# Designing a nanobody against a Peribacillus deserti DUF1798 protein

Target, a DUF1798 domain-containing protein: MENRRNRLIQSTEELLELTDQIETIFNQVKEDKQERDFFEEVRPFAEAAKTLTDQWMELALEYVREENPKHIYKEQIEQAGELISTCSVQAFFPSTSLKRFKNQLQSIRYTLQAILLHIKDR

Starting nanobody, numbered sequentially along the chain: QVQLQESGGGLVQAGGSLRLSCAKSGRTSKIITTGWFRQAPGKEREFVAAINTVVGYTNYADSVKGRFTILRDKGMNTAYLQMNSLEPEDTAVYYCAASNEAKITPNTEVFWGQGTQVTVSS

In silico complex, binder last:
């Protein structure tokens, strides 16, 4: 329904903002090379990110089932969710590979933007 | 940079309520955390509450837990501090703070508002 599409749009835009925060954290940690406190910073951020991602995944998977959008697949949504969870932790560690991490963020953004384009193009 | 504008302070009787607002403007895309600090006469500025701008997890000082609630309105780029059951000891200048880190500490880059006075009378 229209209400479900609006919720998916909002949730997808929130995950794009979360992805930007993950990248900001990564860039800062890479630059200063200081470890962040796991229990005071990493875990609270990652758990909150997972909560938001799980809510998005439920909406996005429902959208794929009901609307059968062209070139948007269940597996892409599941992969994006796993990558966000992984990146939300990896961003806090100076040893995380720059190239691999940026490729993961690009993959996340591609999936999120594809959903927005399909919904808004109707 | 980032500019913060507080509003909503004033005089209130003990047991009363106030709601503070903090509007963010400027280059806000890298702000991860918004929060409130307060400074009573003759005391150090102390942490009150903080909220993550995307995922919305919150932290509170023990002295305000259960009485104060930090909220955000993402559409208006605004954070709120709902203060209930106010006590004379809550009298202070309240400052909005914004940071590009997941936790606001003295050693992080912090943007500050100019403060709003809250006075709680007996």
């Amino acid at each position: 329904m229209e209400n479900r599409r609006n919720r998916l749009i909002q949730s997808t835009e929130e995950l794009l903002e979360l992805t930007d925060q993950i990248e900001t954290i990564f860039n800062q940690v890479k630059e200063d090379k200081q470890e962040r406190d796991f229990f005071e910073e990493v875990r609270p951020f990652a758990e909150a990110a997972k909560t938001l991602t799980d809510q998005w995944m439920e909406l996005a998977l429902e959208y794929v089932r009901e609307e059968n959008p062209k070139h948007i697949y269940k597996e892409q949504i599941e992969q994006a969710g796993e990558l966000i969870s992984t990146c939300s932790v990896q961003a806090f560690f100076p040893s995380t590979s720059l190239k691999r991490f940026k490729n993961q963020l690009q993959s996340i953004r591609y999936t999120l933007q594809a959903i927005l384009l399909h919904i808004k193009d109707r | 940079q980032v500019q913060l504008q507080e509003s909503g302070g004033g005089l209130v009787q003990a047991g009363g309520s106030l709601r503070l607002s903090c509007a963010k403007s400027g280059r806000t895309s890298k702000i991860i955390t918004t929060g409130w600090f307060r400074q009573a006469p003759g005391k150090e500025r102390e942490f009150v509450a903080a909220i993550n701008t995307v995922v919305g997890y919150t932290n509170y000082a023990d002295s305000v837990k259960g009485r104060f609630t930090i909220l955000r309105d993402k559409g208006m780029n605004t954070a709120y501090l709902q203060m209930n059951s106010l006590e004379p000891e809550d009298t202070a200048v309240y400052y909005c703070a914004a940071s590009n880190e997941a936790k606001i500490t003295p050693n992080t880059e912090v943007f500050w508002g100019q403060g709003t006075q809250v006075t709680v009378s007996s």

All structures and effects on binding described here come from computational prediction rather than measurement.

## Y57→R

The Y57→R variant is predicted to engage the target less strongly than the starting nanobody, our first parent sequence. The binder's Y57, in CDR2, rests against target P44, whereas the arginine variant has no reliable docked position. A flexible, charged side chain is probably a poor substitute for a ring lying against proline.

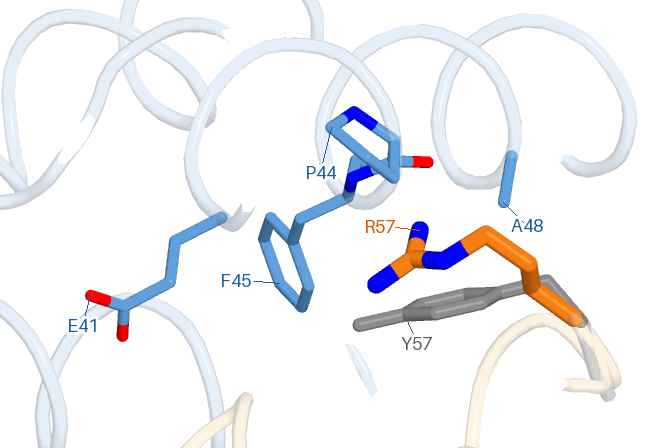
Y57→R laid onto the parent's pose near target P44, F45 and A48, with the old side chain gray, the new one orange and target residues blue. Throughout, dashed lines are the polar contacts of just the one model drawn; some don't hold up in repeat predictions, and the text doesn't count them.

## Y57→F

With Y57→F, predicted binding deteriorates, and the complex is again uncertain. Phenylalanine keeps the ring and lacks only the hydroxyl. Since the tyrosine shows no hydrogen bond to the target, its contact with P44 does not explain the loss.

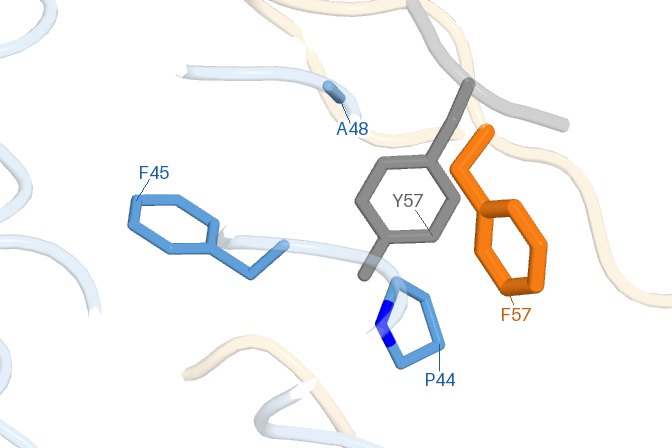
Y57→F beside target P44, F45 and A48.

## I31→Y and Y57→F

Together, I31→Y and Y57→F reduce predicted binding and leave the docking unresolved. The binder's I31, in CDR1, only grazes target Q21 in the parent. Y57→F is already unfavorable alone, so all we learn about tyrosine at 31 is that it does not rescue it.

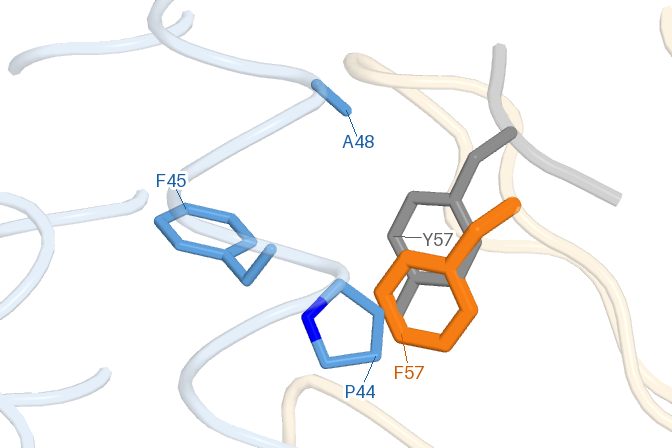
The Y57→F replacement of this pair, with target P44, F45 and A48.

## T53→A and N100→Y

Given T53→A and N100→Y, expected binding drops, with no dependable pose. In the parent, T53 in CDR2 hydrogen-bonds to target Q21, while N100 in CDR3 bonds to target Q28 through both backbone and side chain. Either replacement could disturb a polar anchor, and we cannot separate them.

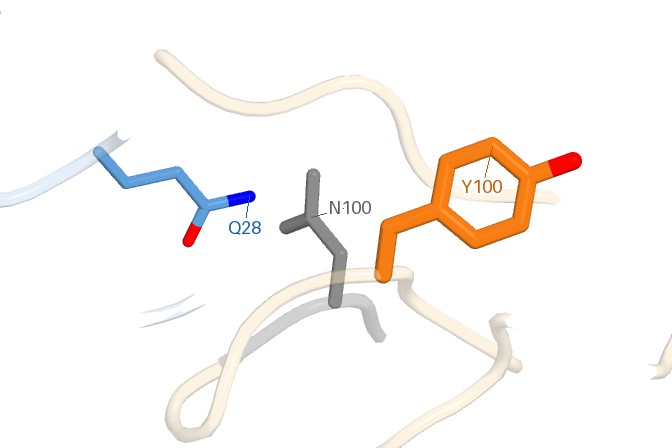
N100→Y next to target Q28.

## I31→K and E101→K

When I31→K and E101→K are modeled, the complex is destabilized. The binder's E101, in CDR3, lies close to the like charges of target D32 and E41, so lysine might seem a natural fit. This variant cannot be placed convincingly, however, and the second lysine at 31 prevents us from judging the charge reversal alone.

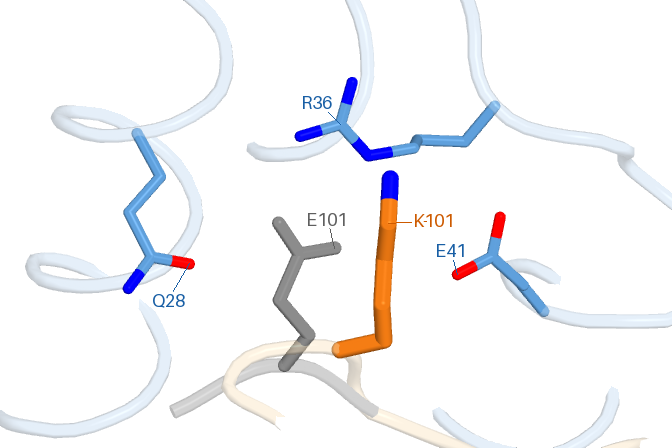
E101→K among target Q28, R36 and E41.

## N52→K

The N52→K variant is predicted to hold the target less strongly than the parent, and its orientation is unclear. N52, in CDR2, hydrogen-bonds to target Q21. A short amide can both donate and accept, and the longer, donor-only lysine presumably cannot reproduce its geometry.

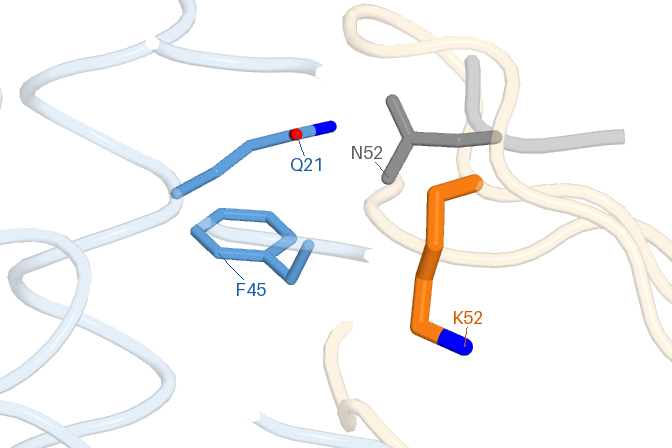
N52→K near target Q21 and F45.

## V55→E

With V55→E, computed binding deteriorates sharply and no trustworthy pose emerges. The binder's V55, in CDR2, touches target A48 in a largely nonpolar neighborhood. Putting a carboxylate there probably costs hydration without supplying a compensating partner.

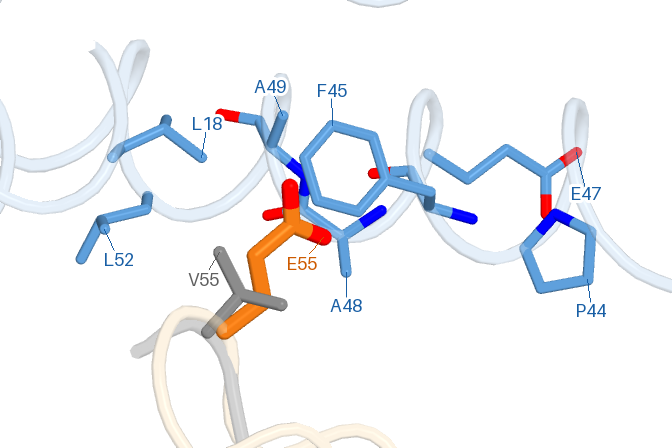
V55→E laid onto the parent's pose, with target L18, F45, A48, A49 and L52 among the residues drawn.

## N100→D

N100→D reduces predicted binding and leaves the arrangement in doubt. Aspartate has the shape of asparagine but lacks its side-chain donor, which could affect the bond to target Q28. It also adds negative charge to a loop already facing acidic target residues.

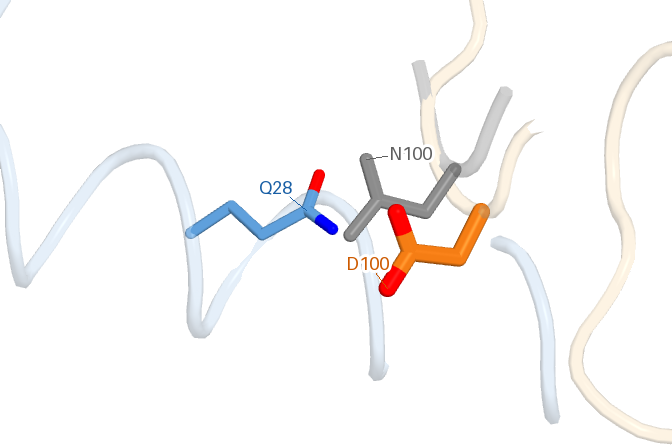
N100→D beside target Q28.

## I32→A

Expected binding falls with I32→A, and the nanobody has no well-defined placement. I32, in CDR1, lies against target Q21 and I25. Alanine is likely too short to cover that stretch of helix.

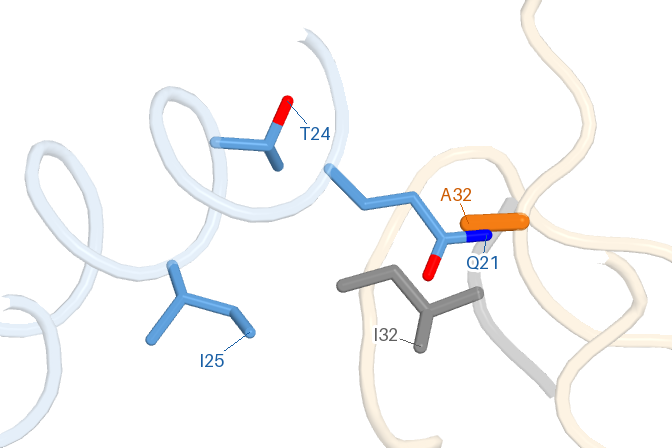
I32→A facing target Q21, T24 and I25.

## I32→L

Modeling I32→L also destabilizes the complex, again without a reliable pose. Leucine preserves size and hydrophobicity but moves the branch point. Taken with alanine, this suggests that the fit against target Q21 and I25 depends on isoleucine's particular shape.

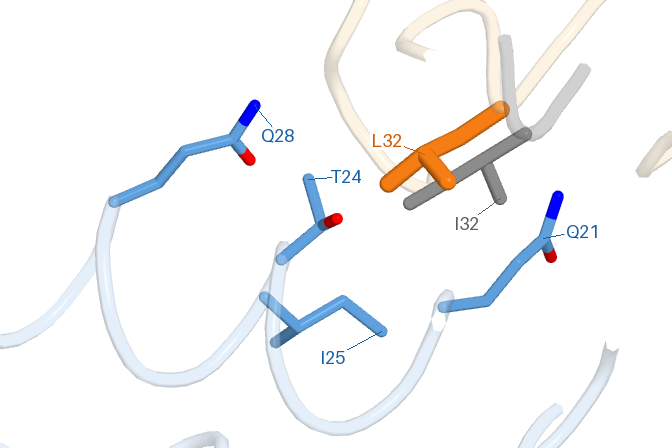
I32→L near target Q21, T24, I25 and Q28.

## E101→Y

The E101→Y variant is predicted to engage the target far more strongly and becomes the parent sequence. A glutamate close to target D32 and E41 gives way to a tyrosine lying against target Q28. Relief of repulsion and the new ring contact probably both contribute.

The rest of the interface adjusts too: the binder's I32 gains contact with target T24, and Y57 with target F45. N100 loses its side-chain bond to target Q28 but keeps the backbone one.

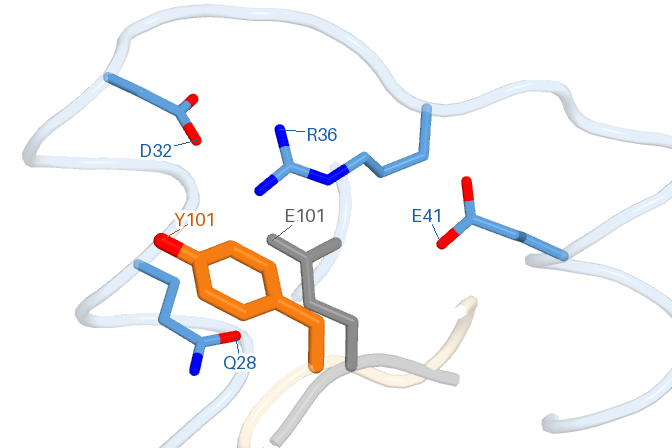
E101→Y among target Q28, D32, R36 and E41.

## N100→D with Y101 in place

On the new parent, N100→D makes predicted binding much worse. The backbone bond to target Q28 survives, while the binder's Y57 loses a contact with target A48. These small changes hardly account for the size of the drop, but an unwelcome negative charge near acidic target residues would fit both aspartate variants.

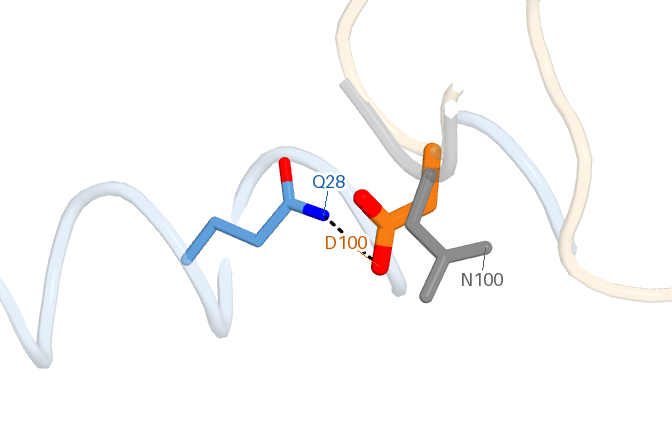
N100→D in the Y101 background, beside target Q28.

## N100→T and Y101→Q

Combining N100→T and Y101→Q greatly reduces predicted binding. T100 keeps the backbone bond to target Q28, Q101 hydrogen-bonds to target Q28 and R36, and the binder's A102 picks up target F92. Exposed hydrogen bonds compete with water and may be worth less than the lost ring packing, although the threonine could also be responsible.

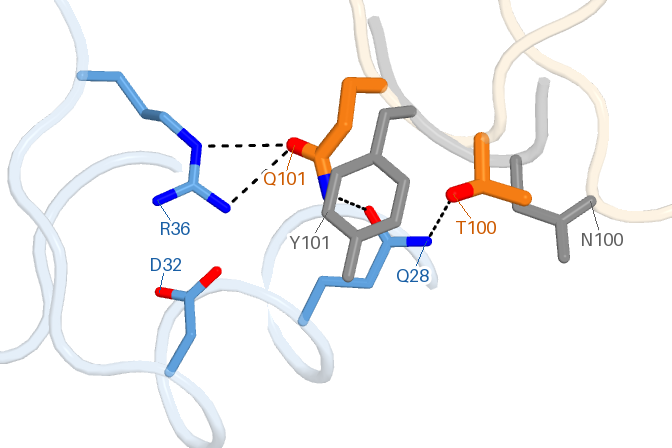
Y101→Q and N100→T with target Q28, D32 and R36.

## Y57→L

Given Y57→L, expected binding drops. In this parent, tyrosine spans target P44, F45 and A48, whereas leucine reaches only P44. Lost coverage is a plausible cause here, though the earlier phenylalanine result shows that a ring alone is not enough.

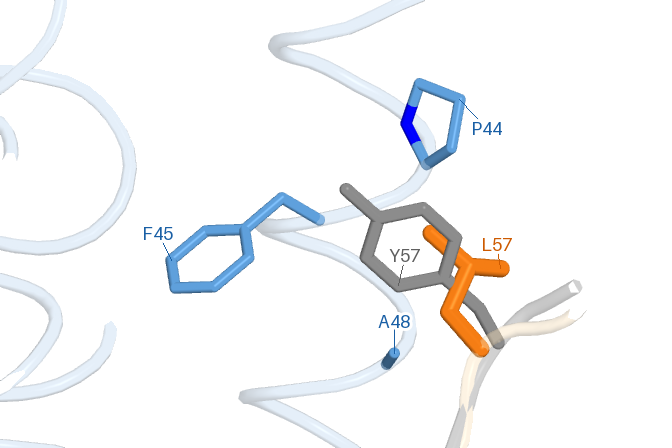
Y57→L against target P44, F45 and A48.

## N52→Y and Y101→Q

When N52→Y and Y101→Q are modeled, the complex is heavily destabilized and cannot be positioned with confidence. The pair removes both the amide that bonds to target Q21 and the ring that covers target Q28. Each position has featured in another unfavorable variant, and either may contribute.

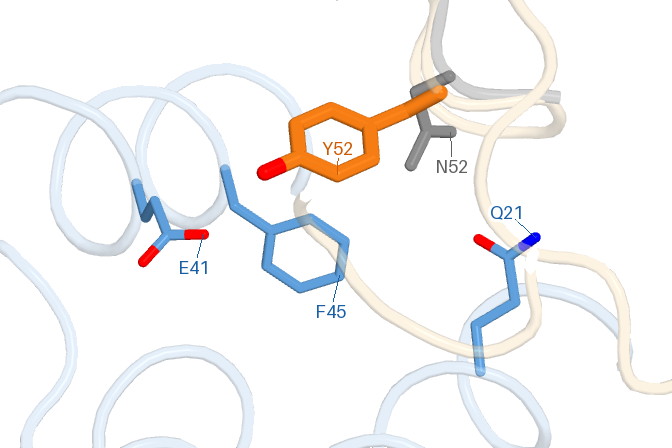
The N52→Y replacement of this pair, near target Q21, E41 and F45.

## A102→V

The A102→V variant is predicted to bind more strongly and is carried forward. Alanine at this CDR3 position only brushes target I25 and E41, while valine sits firmly against target I25 and F92. Its extra methyl groups seem to fill spare nonpolar space, outweighing the binder's loss of contact between I32 and target I25.

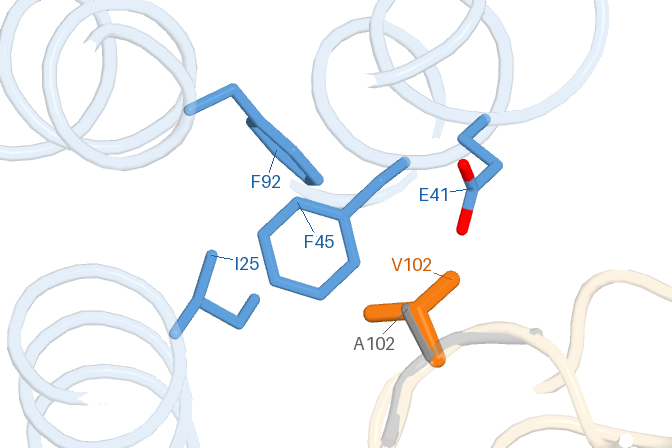
A102→V among target I25, E41, F45 and F92.

## V55→L and T58→A

With V55→L and T58→A, predicted binding improves again, and both are kept. Where valine meets only target A48, leucine reaches L18, F45, A48, A49 and L52. The binder's residue 58, also in CDR2, makes no persistent target contact as threonine or alanine. The leucine's packing is an attractive explanation, consistent with glutamate faring so badly at 55, but neither replacement is tested alone.

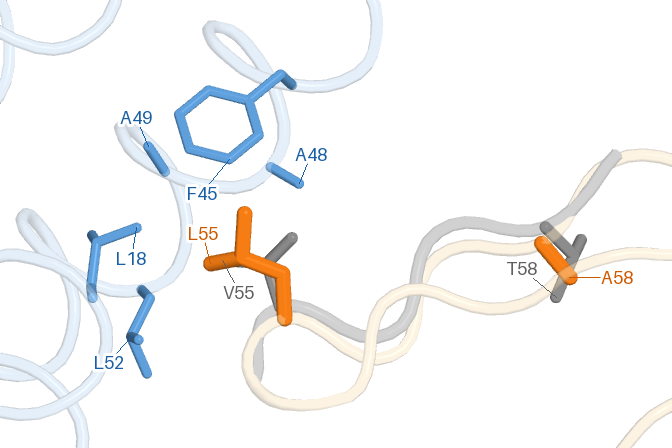
V55→L and T58→A, with target L18, F45, A48, A49 and L52.

## The resulting nanobody

The best design overall carries V55→L, T58→A, E101→Y and A102→V. It has a confidently modeled interface and is predicted to bind far better than the starting nanobody.

Final sequence: QVQLQESGGGLVQAGGSLRLSCAKSGRTSKIITTGWFRQAPGKEREFVAAINTVLGYANYADSVKGRFTILRDKGMNTAYLQMNSLEPEDTAVYYCAASNYVKITPNTEVFWGQGTQVTVSS

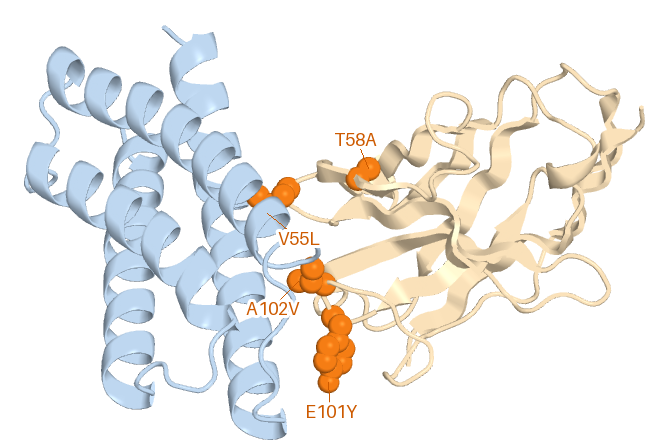
The whole final complex, with the target pale blue, the binder pale orange and side chains that differ from the start as orange spheres.

## What this target wants from a binder

The predictions favor close nonpolar packing on a mostly helical surface. On the binder, that means leucine at 55 in the patch around target L18, F45 and L52, valine at 102 against target I25 and F92, and tyrosine at 101 over target Q28. Tyrosine at 57, covering target P44, F45 and A48, and isoleucine at 32, against target Q21 and T24, are preferred even over close chemical relatives.

Small, neutral polar residues complete the modeled fit: the binder's N52 and T53 bond to target Q21, and the backbone of N100 to target Q28. The binder's V54 rests on target E17, L18 and Q21, while K74 and K103 form salt bridges with target E17 and E40, respectively, though these three positions are never varied.

The predictions argue against acidic side chains at binder positions 55, 100 and 101, long or bulky ones at 52, and shortening residue 32. They also give no support to trading the ring at 101 for extra hydrogen bonds.